# Mutating a minibinder against a bacterial muconolactone isomerase domain

The target is a bacterial muconolactone isomerase domain-containing protein.

Target sequence: MQLMIVGEHELGRWKEIREKVSRIFNQPPPGVRILHRYATLNGNLTFAIIEAEREEEVAKLMTELSAMSRYTVYPIYEVGEREQAEVVKEESFDSMHGPI

Starting minibinder: MNMTPEERESFEEIYKLALKLLKSPHAPGLTESQFRVYIRVAGIQVKNLSPEIIEELIKILMKEFRKAKQ

Predicted starting complex, target first:
């Protein structure tokens, strides 16, 4: 399953946790693969695109991250794949936002 | 199951957001595992829900998911 992990950080928080978070992503749980990682230049948002085999390992990863900052996960798909061609009219972005 | 008012509020908010996701135009591409992890992470992030309450929330919503995928 493909997921996006979004971190929302209070001012200066990303600088404090960046090394710890990077160590976690450098040793991901079994069956979790880190495809891409980004941070905004001011560090208020971070993004990780992951591929995961099992939800249990994602939950373990997210529990650890959530102790340090505000993290959410979003189900994602690649734009340009033909699986969803017939449903591409108007997207309700609100239905994709996580709780909290 | 007995919940505090705060726990009930969080439970109901996650339930509403998860149902909204199931009603989205992109729900046909949503997998069971993606939906379950969405709910679990939401439950973890609110910090006031016990693992038992999170599991009950998942159980209820997975019934809705399977119904929507028929």
């Amino acid at each position: 399953m493909q997921l996006m992990i979004v971190g929302e950080h209070e001012l200066g928080r990303w600088k404090e946790i960046r090394e710890k978070v990077s160590r976690i992503f450098n040793q991901p749980p079994p069956g979790v693969r880190i495809l891409h990682r980004y941070a905004t230049l001011n560090g208020n948002l971070t993004f990780a695109i992951i591929e995961a085999e099992r939800e249990e390992e994602v939950a373990k990863l997210m529990t650890e991250l959530s102790a340090m900052s505000r993290y959410t996960v979003y189900p994602i798909y690649e734009v340009g794949e033909r699986e969803q061609a017939e449903v591409v009219k108007e997207e309700s972005f609100d239905s994709m936002h996580g709780p909290i | 199951m007995n919940m505090t008012p705060e726990e009930r509020e969080s439970f109901e908010e996650i339930y509403k957001l998860a149902l909204k996701l199931l009603k989205s135009p992109h729900a046909p591409g949503l997998t069971e595992s993606q939906f379950r992890v969405y709910i679990r992470v939401a439950g973890i992030q609110v910090k006031n829900l016990s693992p038992e309450i999170i599991e009950e929330l998942i159980k209820i919503l997975m019934k809705e998911f399977r119904k929507a995928k028929q």

Every structure and binding effect described here is computed, and none has been measured.

## P28E

Q: Would P28E be a predicted step backward for this binder?

A: No, more like standing still. The mutation swaps a rigid proline in a binder loop for a flexible, negatively charged glutamate. Neither the starting design nor this variant can be placed reliably on the target, so there are no trustworthy contacts to compare. The starting design remains the parent, the design on which the next variant is built.

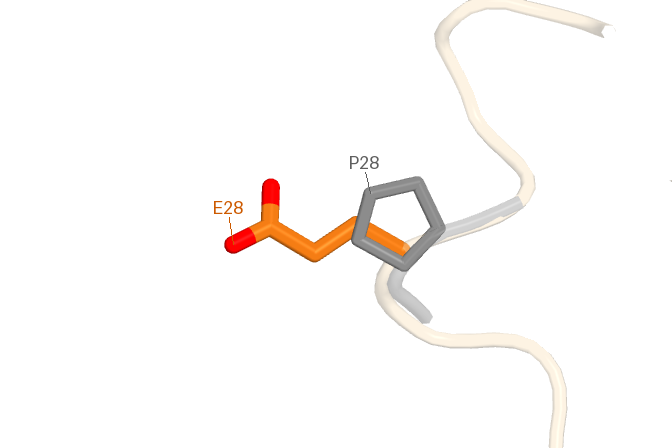
Close-up of P28E, with the old side chain in gray and the new one in orange; target residues, blue in these views, are too distant to appear. In every panel, a dashed line is a polar contact in that particular model; the text goes by what most predictions agree on, which may be fewer bonds.

## R36E

Q: How does R36E change predicted affinity for the target?

A: It probably lowers it. The mutation turns a positive charge on the binder's second helix into a negative one. That could be costly near an acidic part of the target, but with the binding position uncertain before and after, this is only a guess. The parent keeps Arg36.

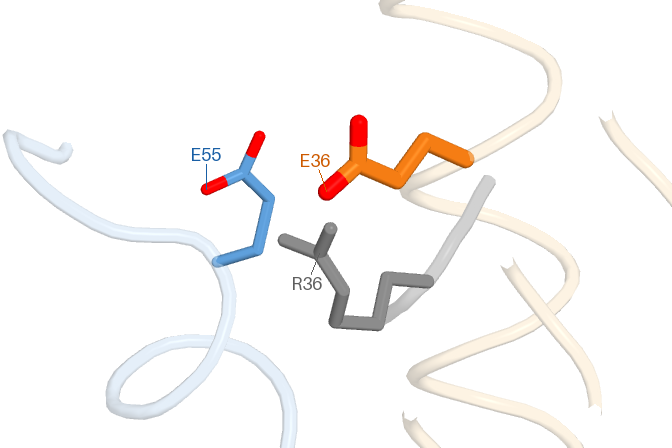
Close-up of R36E with the target's Glu55.

## V37I

Q: Does V37I weaken modelled binding?

A: No, predicted binding looks about the same. Isoleucine keeps valine's branched, hydrophobic character and adds one carbon at this spot on the second helix. That modest change leaves the binder without a well-defined place on the target, and Val37 stays.

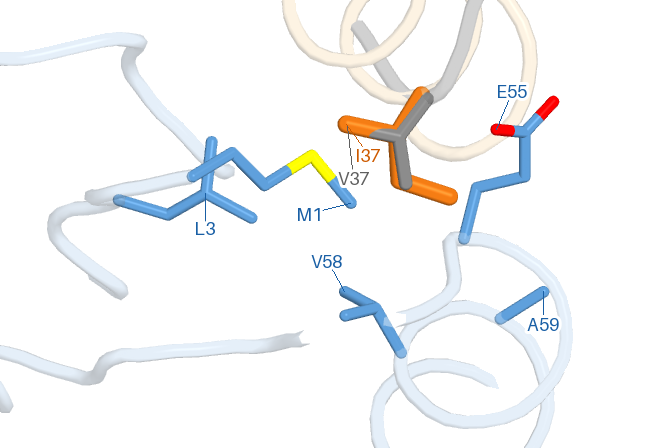
Close-up of V37I with the target's Met1, Leu3, Glu55, Val58 and Ala59.

## Y38A

Q: What is the expected affinity change for the Y38A variant?

A: A decrease. A large aromatic side chain on the second helix shrinks to a methyl group, which offers much less surface for packing. Neither design docks convincingly, so the loss cannot be traced to a particular contact. The parent is unchanged.

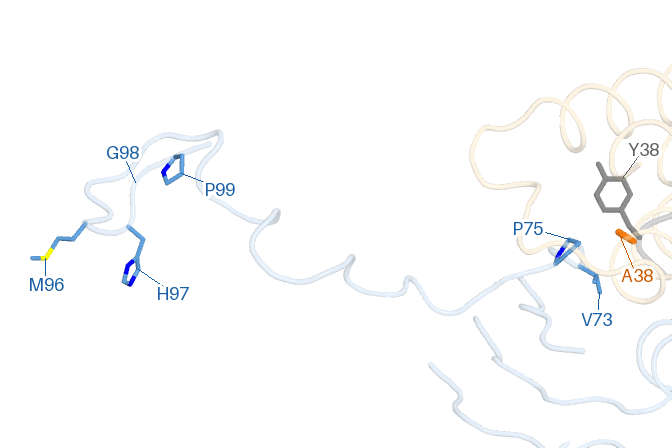
Close-up of Y38A with the target's Val73, Pro75 and Met96 through Pro99.

## G29Y

Q: Would G29Y set this binder back in the predictions?

A: No, it is a large step forward. With glycine at this position, in the loop before the second helix, the binder has no dependable docking arrangement. With tyrosine it has one, in which Tyr29 rests against the target's Tyr77 and Glu83 and forms a hydrogen bond with Glu83.

Glycine has no side chain to offer, while tyrosine brings a broad ring and a hydroxyl group. That pairing plausibly anchors the loop on a patch that is both aromatic and polar. The G29Y variant becomes the parent.

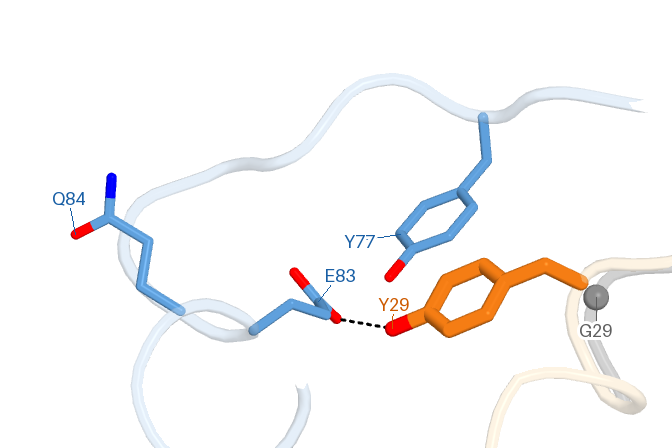
Close-up of G29Y with the target's Tyr77, Glu83 and Gln84.

## P25D, L30M and Y38A

Q: How do P25D, L30M and Y38A together change computed affinity?

A: They probably lower it a great deal. In the binder's loop, neither Pro25 nor Asp25 makes lasting contact with the target. Leu30 in the same loop and Tyr38 on the second helix both lean on the target's Pro75, as do their replacements, although the binder shifts position.

The contact partners alone do not explain the drop. Y38A was unfavorable by itself in the starting design and may contribute, but the three effects cannot be separated here. None of these mutations is kept.

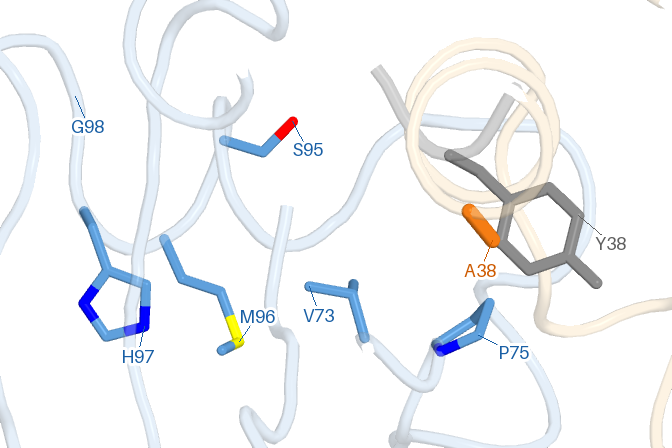
Close-up of Y38A in the triple variant, with the target's Val73, Pro75 and Ser95 through Gly98.

## V41A

Q: Does V41A weaken predicted binding?

A: No, it is predicted to strengthen it. Val41, on the second helix, sits against the target's Met62 and Val73. Ala41 touches the same residues, and the binder settles into a different position.

Both side chains suit these hydrophobic partners, so size may be what matters. A smaller one could let the helix nestle more comfortably against the target, and alanine also favors helix formation more than valine does. V41A joins G29Y in the parent.

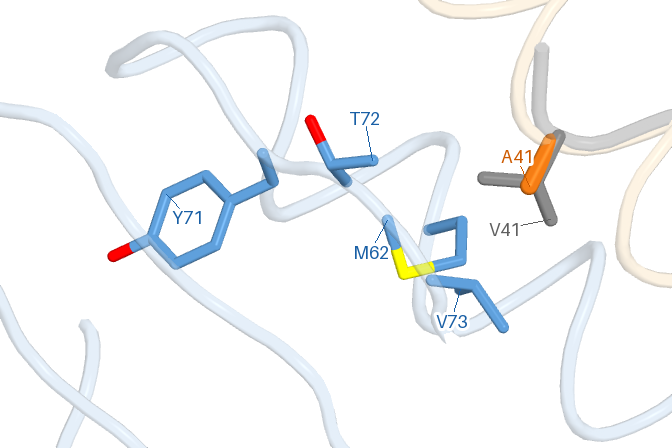
Close-up of V41A with the target's Met62, Tyr71, Thr72 and Val73.

## Y38T

Q: What affinity change is expected for the Y38T variant?

A: An increase. Like tyrosine, threonine at this second-helix position lies against the target's Pro75. Next door, the binder's Val37 picks up a contact with the target's Met1.

Alanine fared poorly here, both alone and in combination, so simply removing bulk is an unlikely explanation. Threonine's compact, branched shape may fit Pro75 better than a large ring while retaining more surface than a methyl group. This is tentative, since alanine was tried in different parents. Y38T is carried forward.

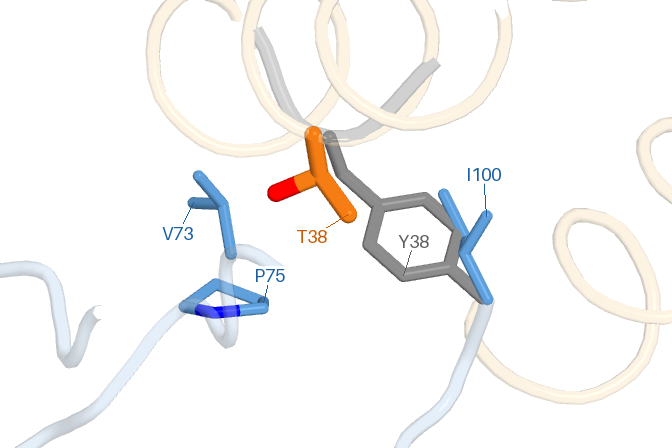
Close-up of Y38T with the target's Val73, Pro75 and Ile100.

## K69M

Q: Would K69M be a step backward for modelled binding?

A: No, the prediction hardly moves. Position 69 lies near the end of the binder's third helix, and neither lysine nor methionine engages the target consistently. Trading charge for hydrophobicity there appears to matter little to the interface. The parent keeps Lys69.

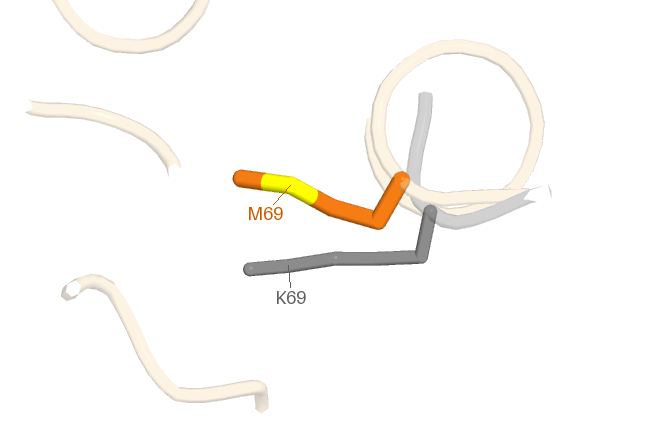
Close-up of K69M, with no target residue near enough to be shown.

## L17E, E32A and I60A

Q: How do L17E, E32A and I60A together affect predicted affinity?

A: They probably raise it. Position 17 on the first helix and position 60 on the third have no persistent target contact before or after. Glu32, on the second helix, only grazes the target's Glu55, and Ala32 loses even that.

Removing a negative charge near Glu55 might ease repulsion, while the other mutations might alter how the binder's own helices sit. No variant isolates any of them, so the gain belongs to the set. All three enter the parent.

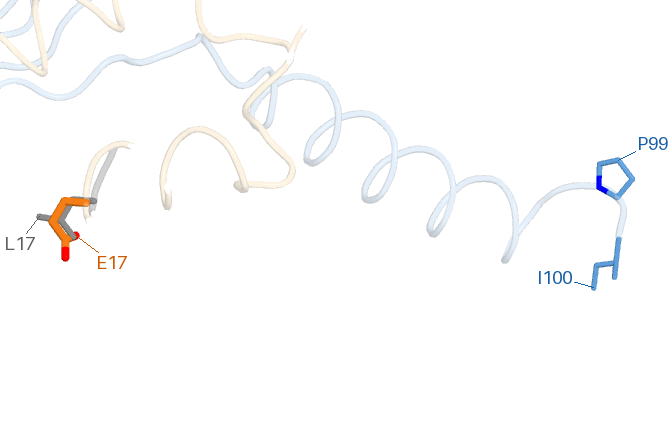
Close-up of L17E in the triple variant, with the target's Pro99 and Ile100.

## S33L

Q: Does S33L weaken computed binding?

A: Yes, weaker binding is predicted. Ser33, early in the second helix, touches the target's Met1 and Glu55 and hydrogen-bonds to Glu55. Leu33 keeps only the Met1 contact. The binder's Arg40 gains a salt bridge with Glu55, but its Gln34 and Val37 both lose touch with the target's Leu3.

Leucine has no hydroxyl to offer the glutamate, and its bulk may ease the neighboring residues away from the target. The new salt bridge apparently does not compensate, and Ser33 stays.

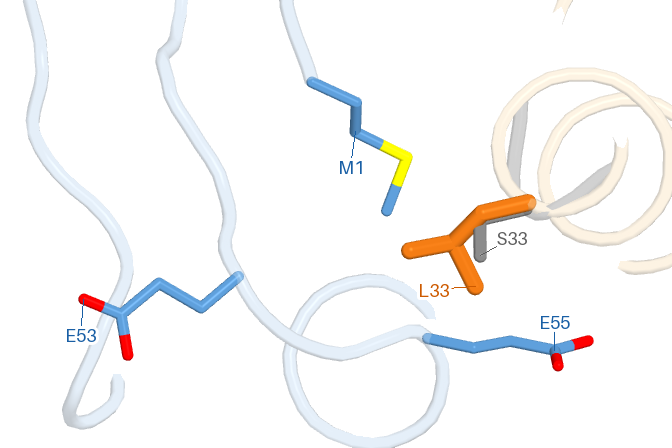
Close-up of S33L with the target's Met1, Glu53 and Glu55.

## R36F

Q: What is the expected affinity change for the R36F variant?

A: A large decrease. The binder's Arg36 lies against the target's Glu55 and forms a salt bridge with it. Phenylalanine still reaches Glu55 but has no charge to pair with it. The binder also moves, and its Ile44, farther along the second helix, loses contact with the target's Thr63.

Together with the earlier R36E result, this suggests that the positive charge is what counts, since both an acidic and an aromatic replacement do worse. The parent retains Arg36.

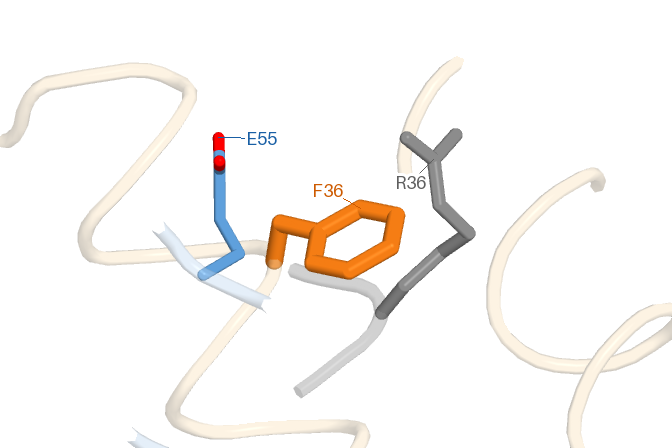
Close-up of R36F with the target's Glu55.

## Q34W

Q: Would Q34W be a predicted setback for this binder?

A: Yes, modelled binding worsens sharply. Gln34, on the second helix, fits against the target's Met1, Leu3 and Pro75 and hydrogen-bonds to the backbone of Gln2 and Ile76. With tryptophan there, the binder can no longer be placed with confidence.

Glutamine's slender side chain ends in an amide that can both donate and accept hydrogen bonds, which suits exposed backbone. Tryptophan cannot reproduce that pattern and is probably too bulky for the space. The mutation is dropped.

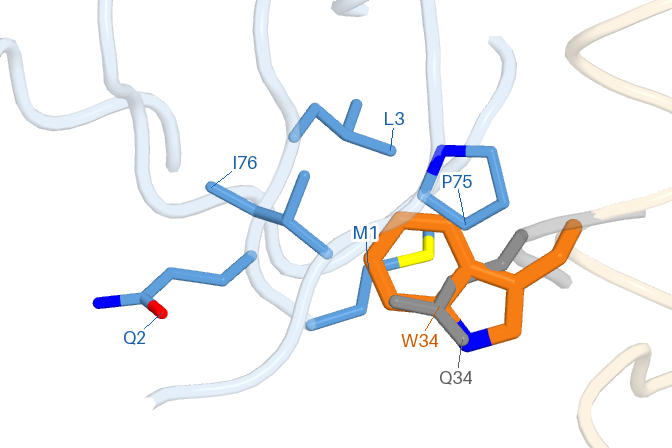
Close-up of Q34W with the target's Met1, Gln2, Leu3, Pro75 and Ile76.

## I44L

Q: How does I44L change modelled affinity for the target?

A: It probably lowers it substantially. Ile44, late in the second helix, rests on Ala59 and Thr63 in a target helix, whereas Leu44 meets Met62 and the binder shifts. The binder's Gln45 gains packing against the target's Tyr71. However, its Val37 loses the target's Leu3, and its Lys47 loses a hydrogen bond to the backbone of the target's Ser66.

Leucine and isoleucine are the same size but branch at different carbons. That difference in shape seems enough to reseat the helix and disturb contacts some distance away. Ile44 stays.

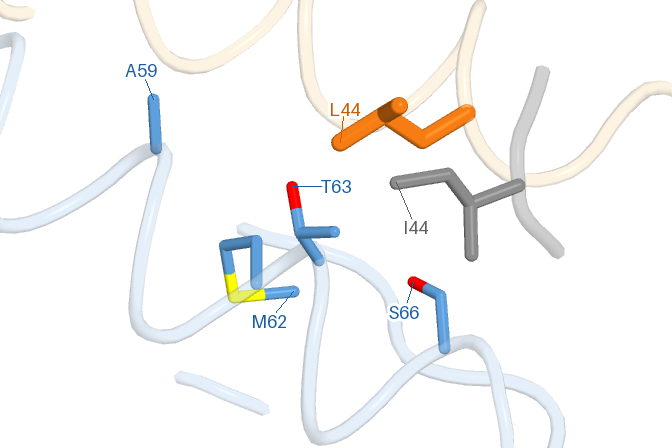
Close-up of I44L with the target's Ala59, Met62, Thr63 and Ser66.

## Q34F

Q: Does Q34F weaken predicted binding?

A: Yes, by a wide margin in the prediction. As with tryptophan, the binder is left without a reliable position on the target. Phenylalanine is smaller and might seem a fair match for the target's Met1, Leu3 and Pro75, but its ring cannot replace Gln34's hydrogen bonds to the backbone of Gln2 and Ile76.

Both aromatic results suggest that this site needs a slim, polar side chain, though they do not separate crowding from lost hydrogen bonds. The parent keeps Gln34.

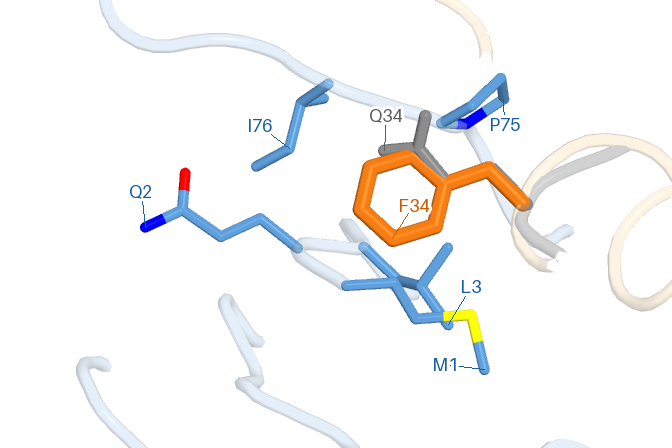
Close-up of Q34F laid onto the parent's pose, with the target's Met1, Gln2, Leu3, Pro75 and Ile76.

## Q45L

Q: What affinity change is expected for the Q45L variant?

A: A decrease. Gln45, near the end of the second helix, hydrogen-bonds to the target's Ser66 and the backbone of Tyr71, and lies against Arg70. Leu45 trades these interactions for packing with Met62, Ser66 and Tyr71. As the binder shifts, its Lys47 gains packing with Ser66, while its Gln34 loses the target's Leu3 and its Ala41 loses Met62.

Leucine finds surface to touch, but the amide's directional bonds probably do more to hold the helix in place. Q45L is not kept.

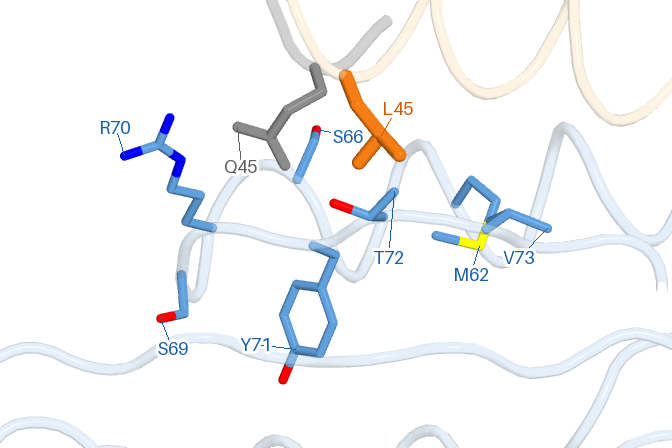
Close-up of Q45L with the target's Met62, Ser66 and Ser69 through Val73.

## The resulting design

The best design carries L17E, G29Y, E32A, Y38T, V41A and I60A. Its predicted binding is far better than that of the starting design, and its interface is modelled with confidence.

Final sequence: MNMTPEERESFEEIYKEALKLLKSPHAPYLTASQFRVTIRAAGIQVKNLSPEIIEELIKALMKEFRKAKQ

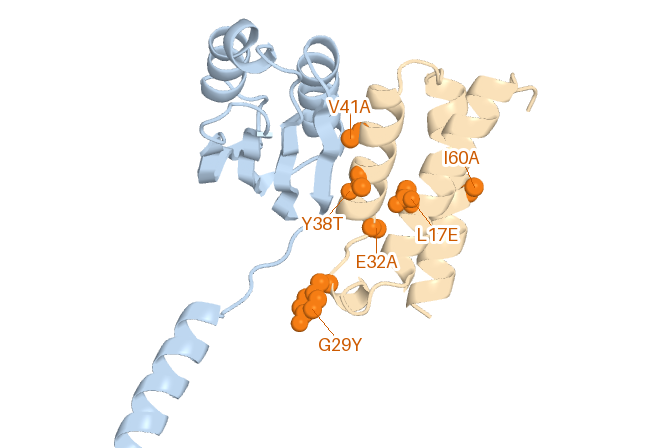
The whole final complex, with the target in pale blue, the binder in pale orange and side chains that differ from the start as orange spheres.

## What this target wants from a binder

The predictions favor an interface carried by the binder's second helix and the loop before it. In the loop, they favor tyrosine at position 29, which joins His26 against the target's Tyr77. Tyr29's early hydrogen bond to Glu83 is absent from the final model. The binder's Leu21, Leu30 and Thr38 gather around the target's Pro75, with threonine the preferred residue among those tried at 38.

Along the helix, the predictions favor closely fitted hydrophobic side chains: a small alanine at 41 against the target's Met62 and Val73, and isoleucine at 44 against Ala59 and Thr63. The binder's Val37 covers Leu3, Glu55 and Val58.

Polar partners appear just as important. The target's Glu55 is best served by a small hydrogen-bonding residue at binder position 33 and a positive charge at 36. Glutamines at 34 and 45 bond to the target's backbone near either end of the binder's helix, and Lys47 adds a bond to the backbone of the target's Ser66.

The predictions argue against aromatic rings at 34, an acidic or aromatic residue at 36, alanine at 38, and leucine at 33, 44 or 45. Above all, they favor keeping the polar anchors, since every attempt to trade one for a more hydrophobic side chain lowers computed affinity.